User: The target is a pentapeptide repeat-containing protein.

Target sequence: MNINHILEQHEIWLETFCQKGSRANLCGANLRGVDLRGTNLRSADLRDADLCAADLSNANLFGANLPGANLSVANLGGTRLSNANLSGANLSGANLCCANLSDTDLSGANLSGSDLSAASLRGANLCGANLRNADLFNVDLSGANLSGADLSEANLNGTNLPEGNSCSSENV

Starting binder: QISPIWEKRAEAKELIAEARDDWYAAKKSGNKEGAQAAKEFFEELRADLEQLNKILDQEDKKEQEKAKSQ

Computed backbone of the complex, before any changes:
């Protein structure tokens, strides 16, 4: 797999409004530990990709398709993931500090031990997500769906939880 | 002079990490005044980052709409 060629074709695809080049298809790709810092992966297909320990800091993944992806211990600091699909993804131990996860589908995702401090989770779907031991320092979860999410041992200091603001952290 | 949005976002991210570390240090040492100051600074930076996120999201949505209209 030639990742640089795929990314070049994807950039052409984005710049030509889908007329030339090709959308990145990285479905099931082995991308462990790769450097993708600041790349434009908007709308890319990354279903079931192995991105363990990859560096995606400050990448644009707006509307990208990542269900089932392995992002364990990835660096996603400052990554733009709004409107992305991360359902069932493994994000355990990931750095998501300052990531934009607004309106992201994180249903069933494993976020255990992740750093979500200063992330935007406004409107995110966290139904059934594993947030055990996650750092949610000062996170605004208004509008998020936390039905069935596991927040055991999470750092919720300063977190805006949904007593009158948004969906509950659990269905009571 | 307009700084690129991504530079402002990167600067805010670094300051947020420092504010978080300051808050943890103040909480650990029992410095309630310092913890409150760090929390307030963190909240200001987070609000700035959210505004930048909204701008970037609007730009991405516009680009997607252009692609569909082609």
């Amino acid at each position: 797999m030639n990742i640089n060629h795929i990314l070049e074709q994807h950039e052409i695809w984005l710049e030509t409004f889908c007329q030339k080049g090709s959308r990145a298809n990285l479905c099931g790709a082995n991308l462990r530990g790769v450097d993708l810092r600041g790349t434009n992966l908007r709308s890319a297909d990354l279903r079931d990709a192995d991105l363990c320990a990859a560096d995606l800091s400050n990448a644009n993944l707006f509307g990208a398709n990542l269900p089932g992806a392995n992002l364990s211990v990835a660096n996603l600091g400052g990554t733009r993931l709004s409107n992305a699909n991360l359902s069932g993804a493994n994000l355990s131990g990931a750095n998501l500090c300052c990531a934009n996860l607004s309106d992201t589908d994180l249903s069933g995702a494993n976020l255990s031990g992740s750093d979500l401090s200063a992330a935007s989770l406004r409107g995110a779907n966290l139904c059934g997500a594993n947030l055990r031991n996650a750092d949610l320092f000062n996170v605004d979860l208004s509008g998020a769906n936390l039905s069935g999410a596991d927040l055991s041992e999470a750092n919720l200091n300063g977190t805006n939880l949904p007593e009158g603001n948004s969906c509950s952290s659990e269905n009571v | 002079q307009i700084s690129p949005i991504w530079e402002k976002r990167a600067e805010a991210k670094e300051l947020i990490a420092e504010a978080r570390d300051d808050w943890y240090a103040a909480k650990k040492s029992g410095n309630k005044e310092g913890a409150q100051a760090a929390k307030e600074f963190f909240e200001e930076l987070r609000a700035d980052l959210e505004q930048l996120n909204k701008i970037l999201d609007q730009e991405d949505k516009k680009e997607q709409e252009k692609a569909k209209s082609q």

Advisor: All structures and binding outcomes here are computed from models of the complex, not measured.

User: What do E43L and E63M do to the binder?

Advisor: Predicted affinity is higher, so this mutant becomes the baseline. In the binder's second helix, Leu43 sits more closely against target Asn138 than glutamate did, while Met63 trades target Arg42 for Phe17. Methionine suits an aromatic neighbor, but either substitution could explain the gain.

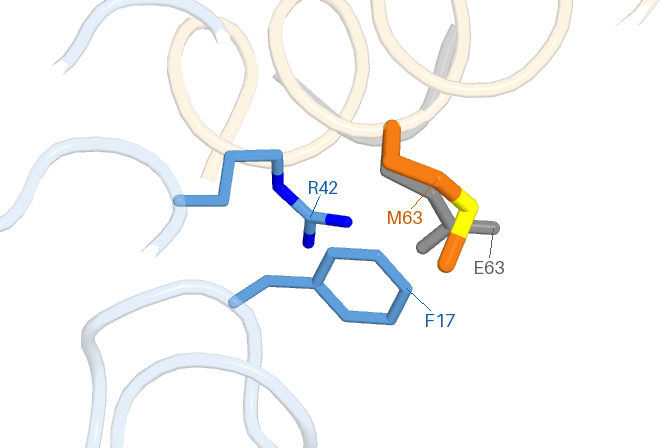
E63M near Phe17 and Arg42, with the old side chain gray, the new one orange and target residues blue. Only one of the repeated predictions is pictured each time, with dashes for its possible hydrogen bonds; a bond that most other predictions lack is treated as absent in the text.

User: What about R9Q with L56A?

Advisor: Predicted affinity is far lower, and the baseline stays. Binder Arg9, in the first helix, hydrogen-bonded to the backbone of target Gly78, and binder Leu56 lay against target Arg80. Shorter side chains may not reach those partners, though the mutant cannot be placed reliably enough to tell.

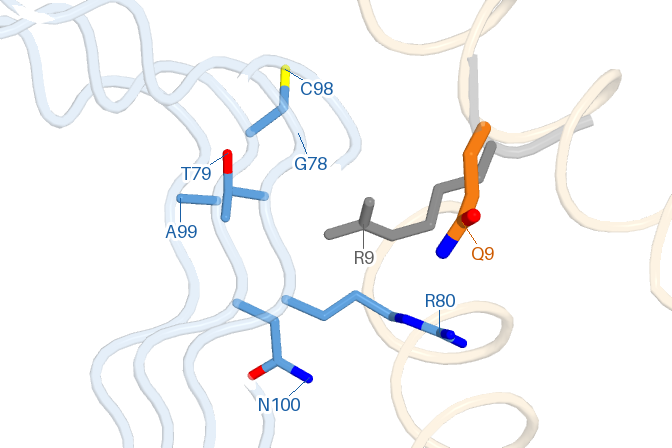
R9Q near target Gly78, Arg80 and Cys98.

User: And W23Y, K66L and S69L?

Advisor: They give higher predicted affinity and are kept. Binder Tyr23 retains tryptophan's contact with target Phe137 and adds a hydrogen bond to Asn157. Leu66 replaces lysine with a nonpolar partner for target Phe17, while position 69 makes no lasting contact either way. Their separate contributions are unknown.

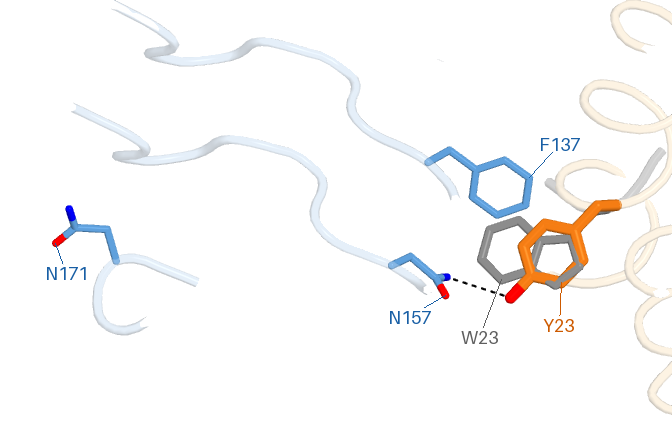
W23Y near target Phe137 and Asn157.

User: How does Q64M fare?

Advisor: Predicted affinity is higher, making this the new baseline. Binder Gln64 hydrogen-bonded to target Ser43 and touched Phe62. Methionine gives up that bond but lies against both Phe62 and Arg42, so the added nonpolar contact may outweigh the loss.

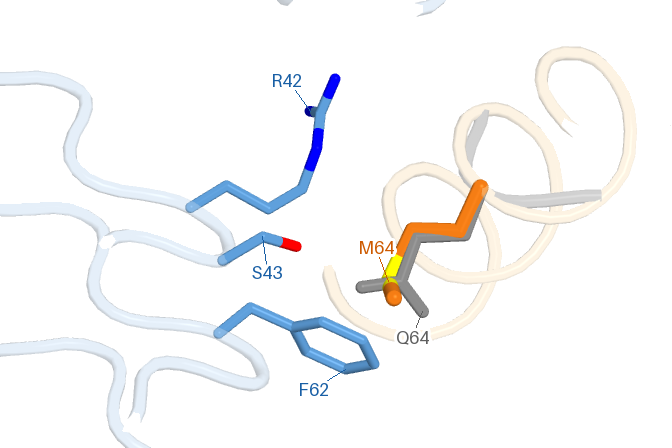
Q64M near target Arg42, Ser43 and Phe62.

User: Suppose the mutant has L49F, D60Y and A67V.

Advisor: Its predicted affinity is much lower, so it is dropped. Binder Asp60 formed salt bridges with target Arg42 and Arg80 and a hydrogen bond with Asn60. Tyrosine lacks that charge, a plausible cause. However, binder Leu49 by target Cys98 and binder Ala67 by target Phe17 also grow, and no dependable binding arrangement emerges.

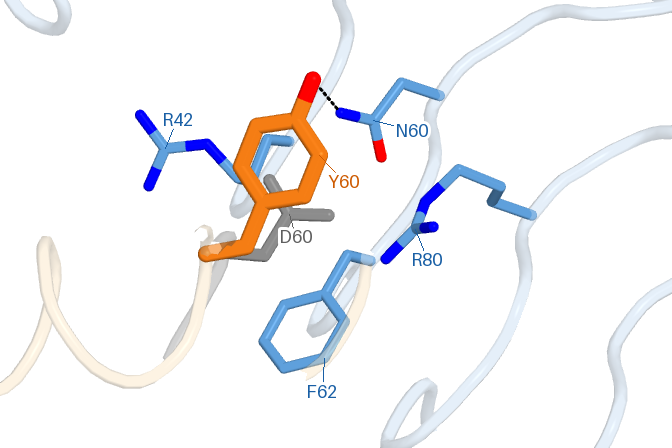
D60Y near target Arg42, Asn60, Phe62 and Arg80.

User: What happens with K13V, I16G and K39N?

Advisor: Predicted affinity is about the same, and the baseline stands. Binder Val13 loses lysine's hydrogen bond to the target's Gly77 backbone but touches Gly78 and Cys98. Gly16 surrenders most of isoleucine's contact with target Cys98 and Ala118, while Asn39 gains a hydrogen bond to target Asn138. Gains and losses may cancel.

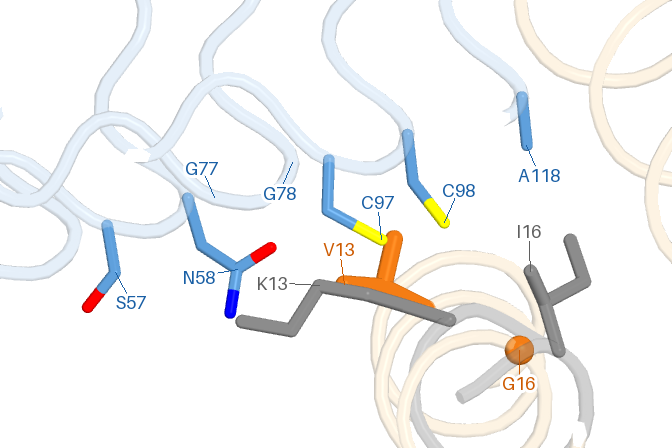
K13V and I16G near target Gly77, Gly78, Cys98 and Ala118.

User: How about A10V, R46M and K61R?

Advisor: This mutant has higher predicted affinity and takes over as the baseline. Binder Met46 replaces arginine's hydrogen bond to the target's Asn138 backbone with nonpolar contact, while staying against Ala118. Val10 just reaches target Asn58, and Arg61 rests on target Phe62 as lysine did. No substitution can be credited alone.

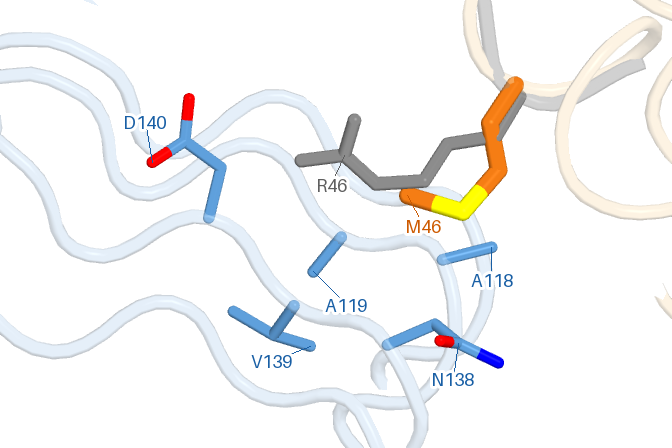
R46M near target Ala118 and Asn138.

User: What do E50W and L56F do?

Advisor: Predicted affinity is lower, so neither is kept. Binder Glu50 had a salt bridge with target Arg122 and a hydrogen bond with Ser120, and tryptophan finds no stable partner. Binder Phe56 still meets target Arg80, which makes the lost polar pairing the likelier cause.

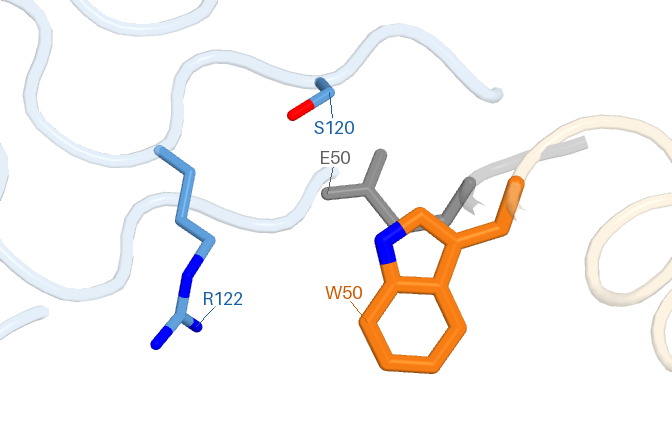
E50W near target Ser120 and Arg122.

User: And K13V with M64N?

Advisor: Predicted affinity is essentially unchanged, as is the baseline. Binder Val13 again touches target Gly78 and Cys98. Asn64 exchanges methionine's contacts with target Arg42 and Phe62 for a hydrogen bond to Arg42. The two substitutions could be neutral or offset each other.

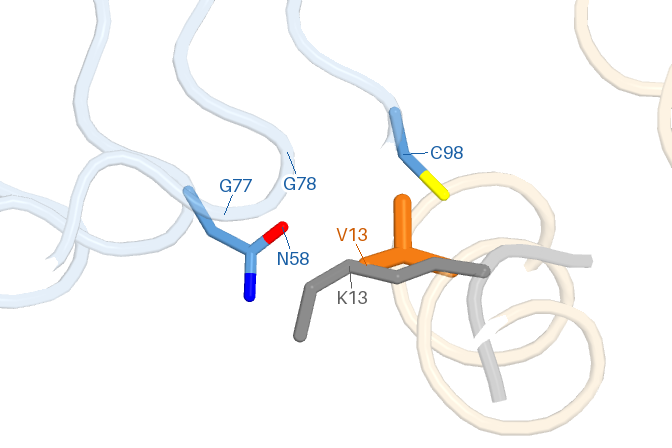
K13V near target Gly77, Gly78 and Cys98.

User: What comes of R9W, E50K and A67Q?

Advisor: Far lower predicted affinity, so the mutant is set aside. Binder Trp9 touches target Asn58 and Gly78 but loses arginine's hydrogen bonds to the Gly78 and Cys98 backbones. Lys50 breaks the salt bridge with target Arg122 and brings a like charge. Either loss seems more costly than Gln67, which keeps target Phe17 and adds Cys18.

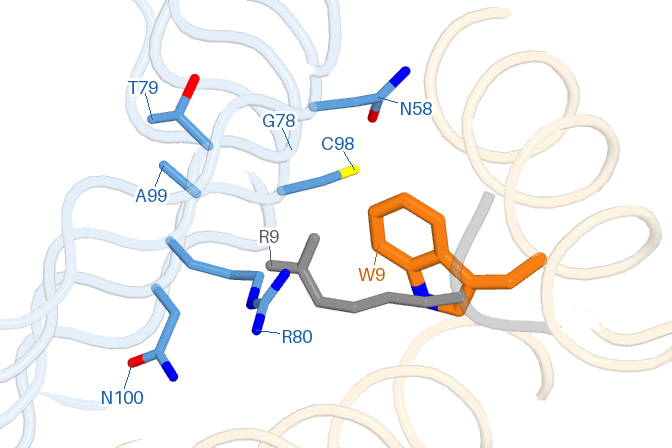
R9W near target Asn58, Gly78, Arg80 and Cys98.

User: What about K39T, D60I and R61W?

Advisor: Predicted affinity is far lower, with no trustworthy placement on the target, and the baseline remains. Binder Lys39 only grazed target Asn138, and binder Arg61 lay on target Phe62. Ile60, like tyrosine earlier, cannot form salt bridges with target Arg42 and Arg80. That points to binder Asp60, although tryptophan's bulk could contribute.

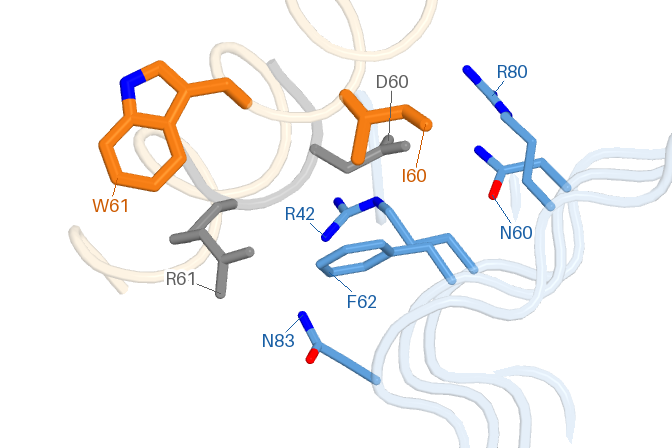
D60I and R61W near target Arg42, Phe62 and Arg80.

User: How does K13V do alongside Y24H?

Advisor: Predicted affinity is higher, and both join the baseline. Binder Val13 sits against target Gly78 and Cys98 again, while His24 loses tyrosine's contact with target Phe137 and its hydrogen bond to Asn155. The contacts do not explain the gain, and the earlier K13V mutants showed none.

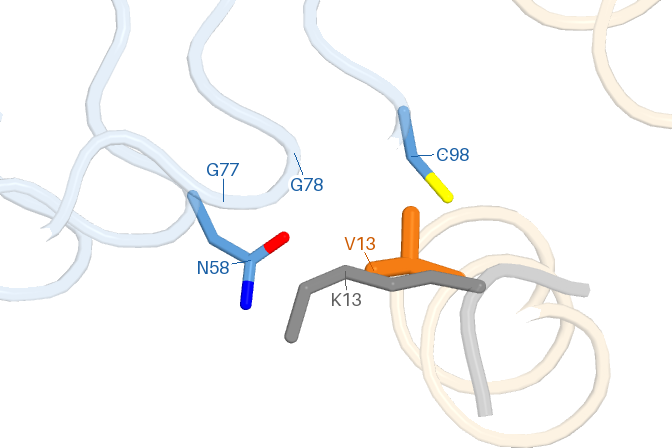
K13V near target Asn58, Gly78 and Cys98.

User: And D57G alone?

Advisor: It makes predicted affinity much lower and is discarded. Binder Asp57 hydrogen-bonded to target Ser82 and Asn100 and leaned on Phe62. Glycine loses both bonds and scarcely reaches the ring. The missing side chain probably explains the drop, and glycine may also loosen the helix.

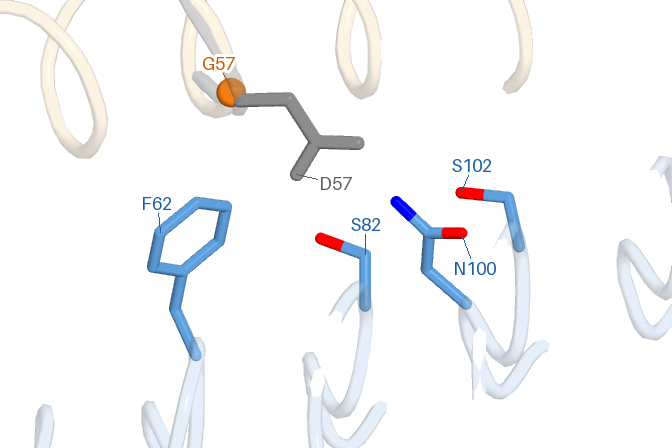
D57G near target Phe62, Ser82 and Asn100.

User: What do Q36K and R61K change?

Advisor: Predicted affinity holds level, so the baseline is retained. Binder position 36 has no persistent target contact with either side chain. Lys61 touches target Phe62 more lightly than arginine did, suggesting that either basic residue serves there.

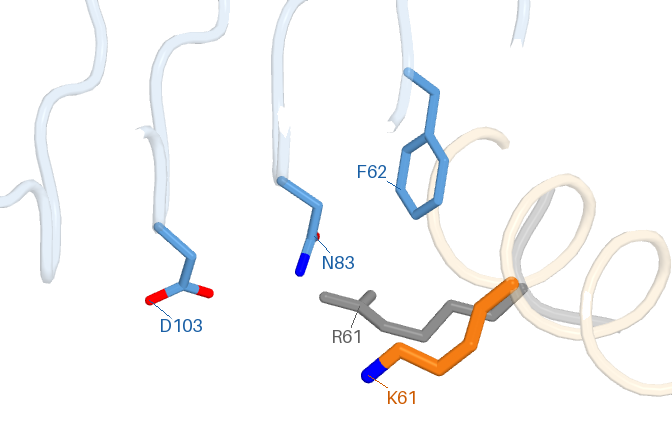
R61K near target Phe62, Asn83 and Asp103.

User: Consider R9V, D57Y and A67V.

Advisor: Predicted affinity is far lower, and none carries forward. The mutant's position on the target is uncertain. Valine cannot make binder Arg9's side-chain hydrogen bonds to the target backbone, and tyrosine is probably too large to reproduce binder Asp57's bonds to target Ser82 and Asn100. Val67's effect near target Phe17 cannot be separated out.

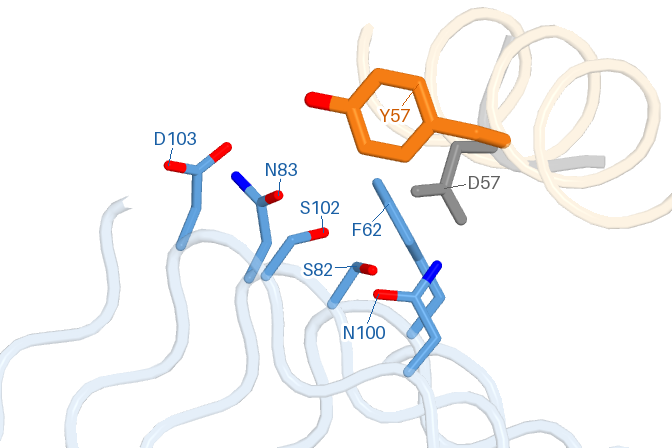
D57Y near target Phe62, Ser82 and Asn100.

User: How about K39F, K54E and A67Q?

Advisor: The mutant roughly matches the baseline in predicted affinity and does not replace it. Binder Phe39 reaches target Phe137 and Val172, whereas lysine only brushed Asn138 and Asn157. Gln67 adds target Cys18 to alanine's Phe17 contact, and position 54 has no regular partner before or after. Extra contacts bring no evident benefit here.

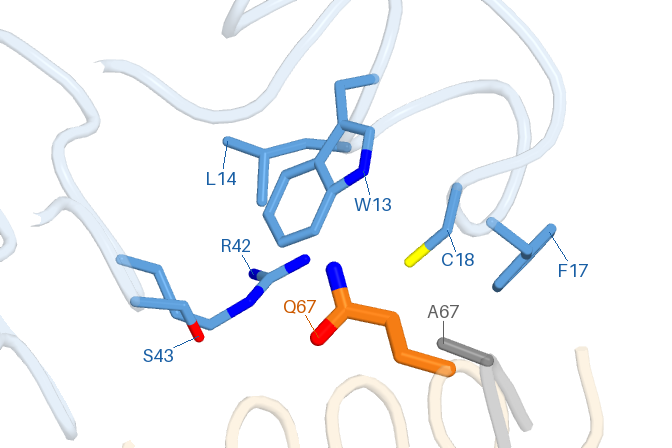
A67Q near target Phe17 and Cys18.

User: And W6V, S29A and M64S?

Advisor: Predicted affinity is about the same, leaving the baseline in place. Binder Val6 loses tryptophan's contacts with target Gly38 and Asn58, and position 29 stays out of contact. Ser64 only skims target Arg42, Ser43 and Phe62. The contacts do not explain this tolerance, but methionine appears dispensable at 64 despite its earlier advantage over glutamine.

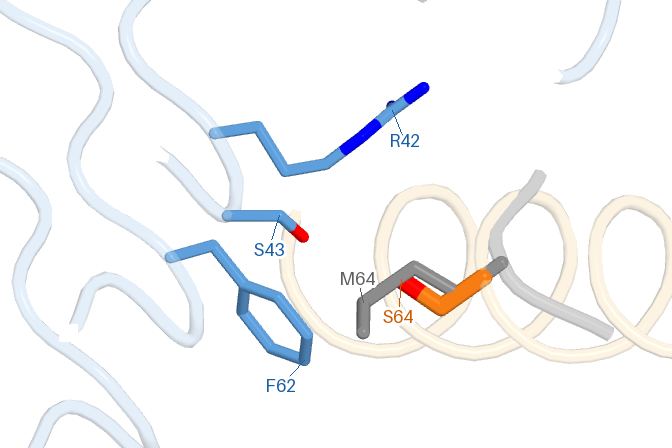
M64S near target Arg42, Ser43 and Phe62.

User: Which design is best overall?

Advisor: The baseline established by K13V and Y24H, with far higher predicted affinity than the start and a confidently modeled interface. It also carries A10V, W23Y, E43L, R46M, K61R, E63M, Q64M, K66L and S69L.

Final binder: QISPIWEKRVEAVELIAEARDDYHAAKKSGNKEGAQAAKEFFLELMADLEQLNKILDQEDRKMMELAKLQ

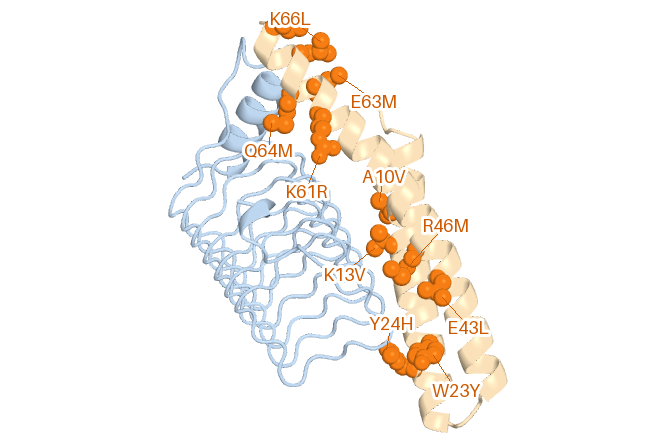
The final complex, with the target pale blue, the binder pale orange and side chains that differ from the start as orange spheres.

User: What does this target want from a binder?

Advisor: The predictions favor keeping a set of charged binder residues against the target's loops. Asp57 bonds to target Ser82 and Asn100, Asp60 pairs with target Arg42 and Arg80, Glu50 pairs with target Arg122, and Arg9 reaches the target backbone at Gly78 and Cys98. Every mutant replacing one of these has lower predicted affinity, though only Asp57 is changed alone. Binder Arg20's salt bridge to target Asp115 remains untested.

Around them, the predictions favor moderately sized nonpolar side chains: Met63 and Leu66 by target Phe17, Met64 by Phe62, Met46 by Ala118 and Val13 by Cys98, along with aromatic Tyr23 by Phe137. Only Met64's gain is isolated. Binder positions 6, 16 and 39 appear tolerant. The predictions argue against glycine at binder position 57, bulky uncharged residues at 9, 50, 57 or 60, and a positive charge at 50 facing target Arg122.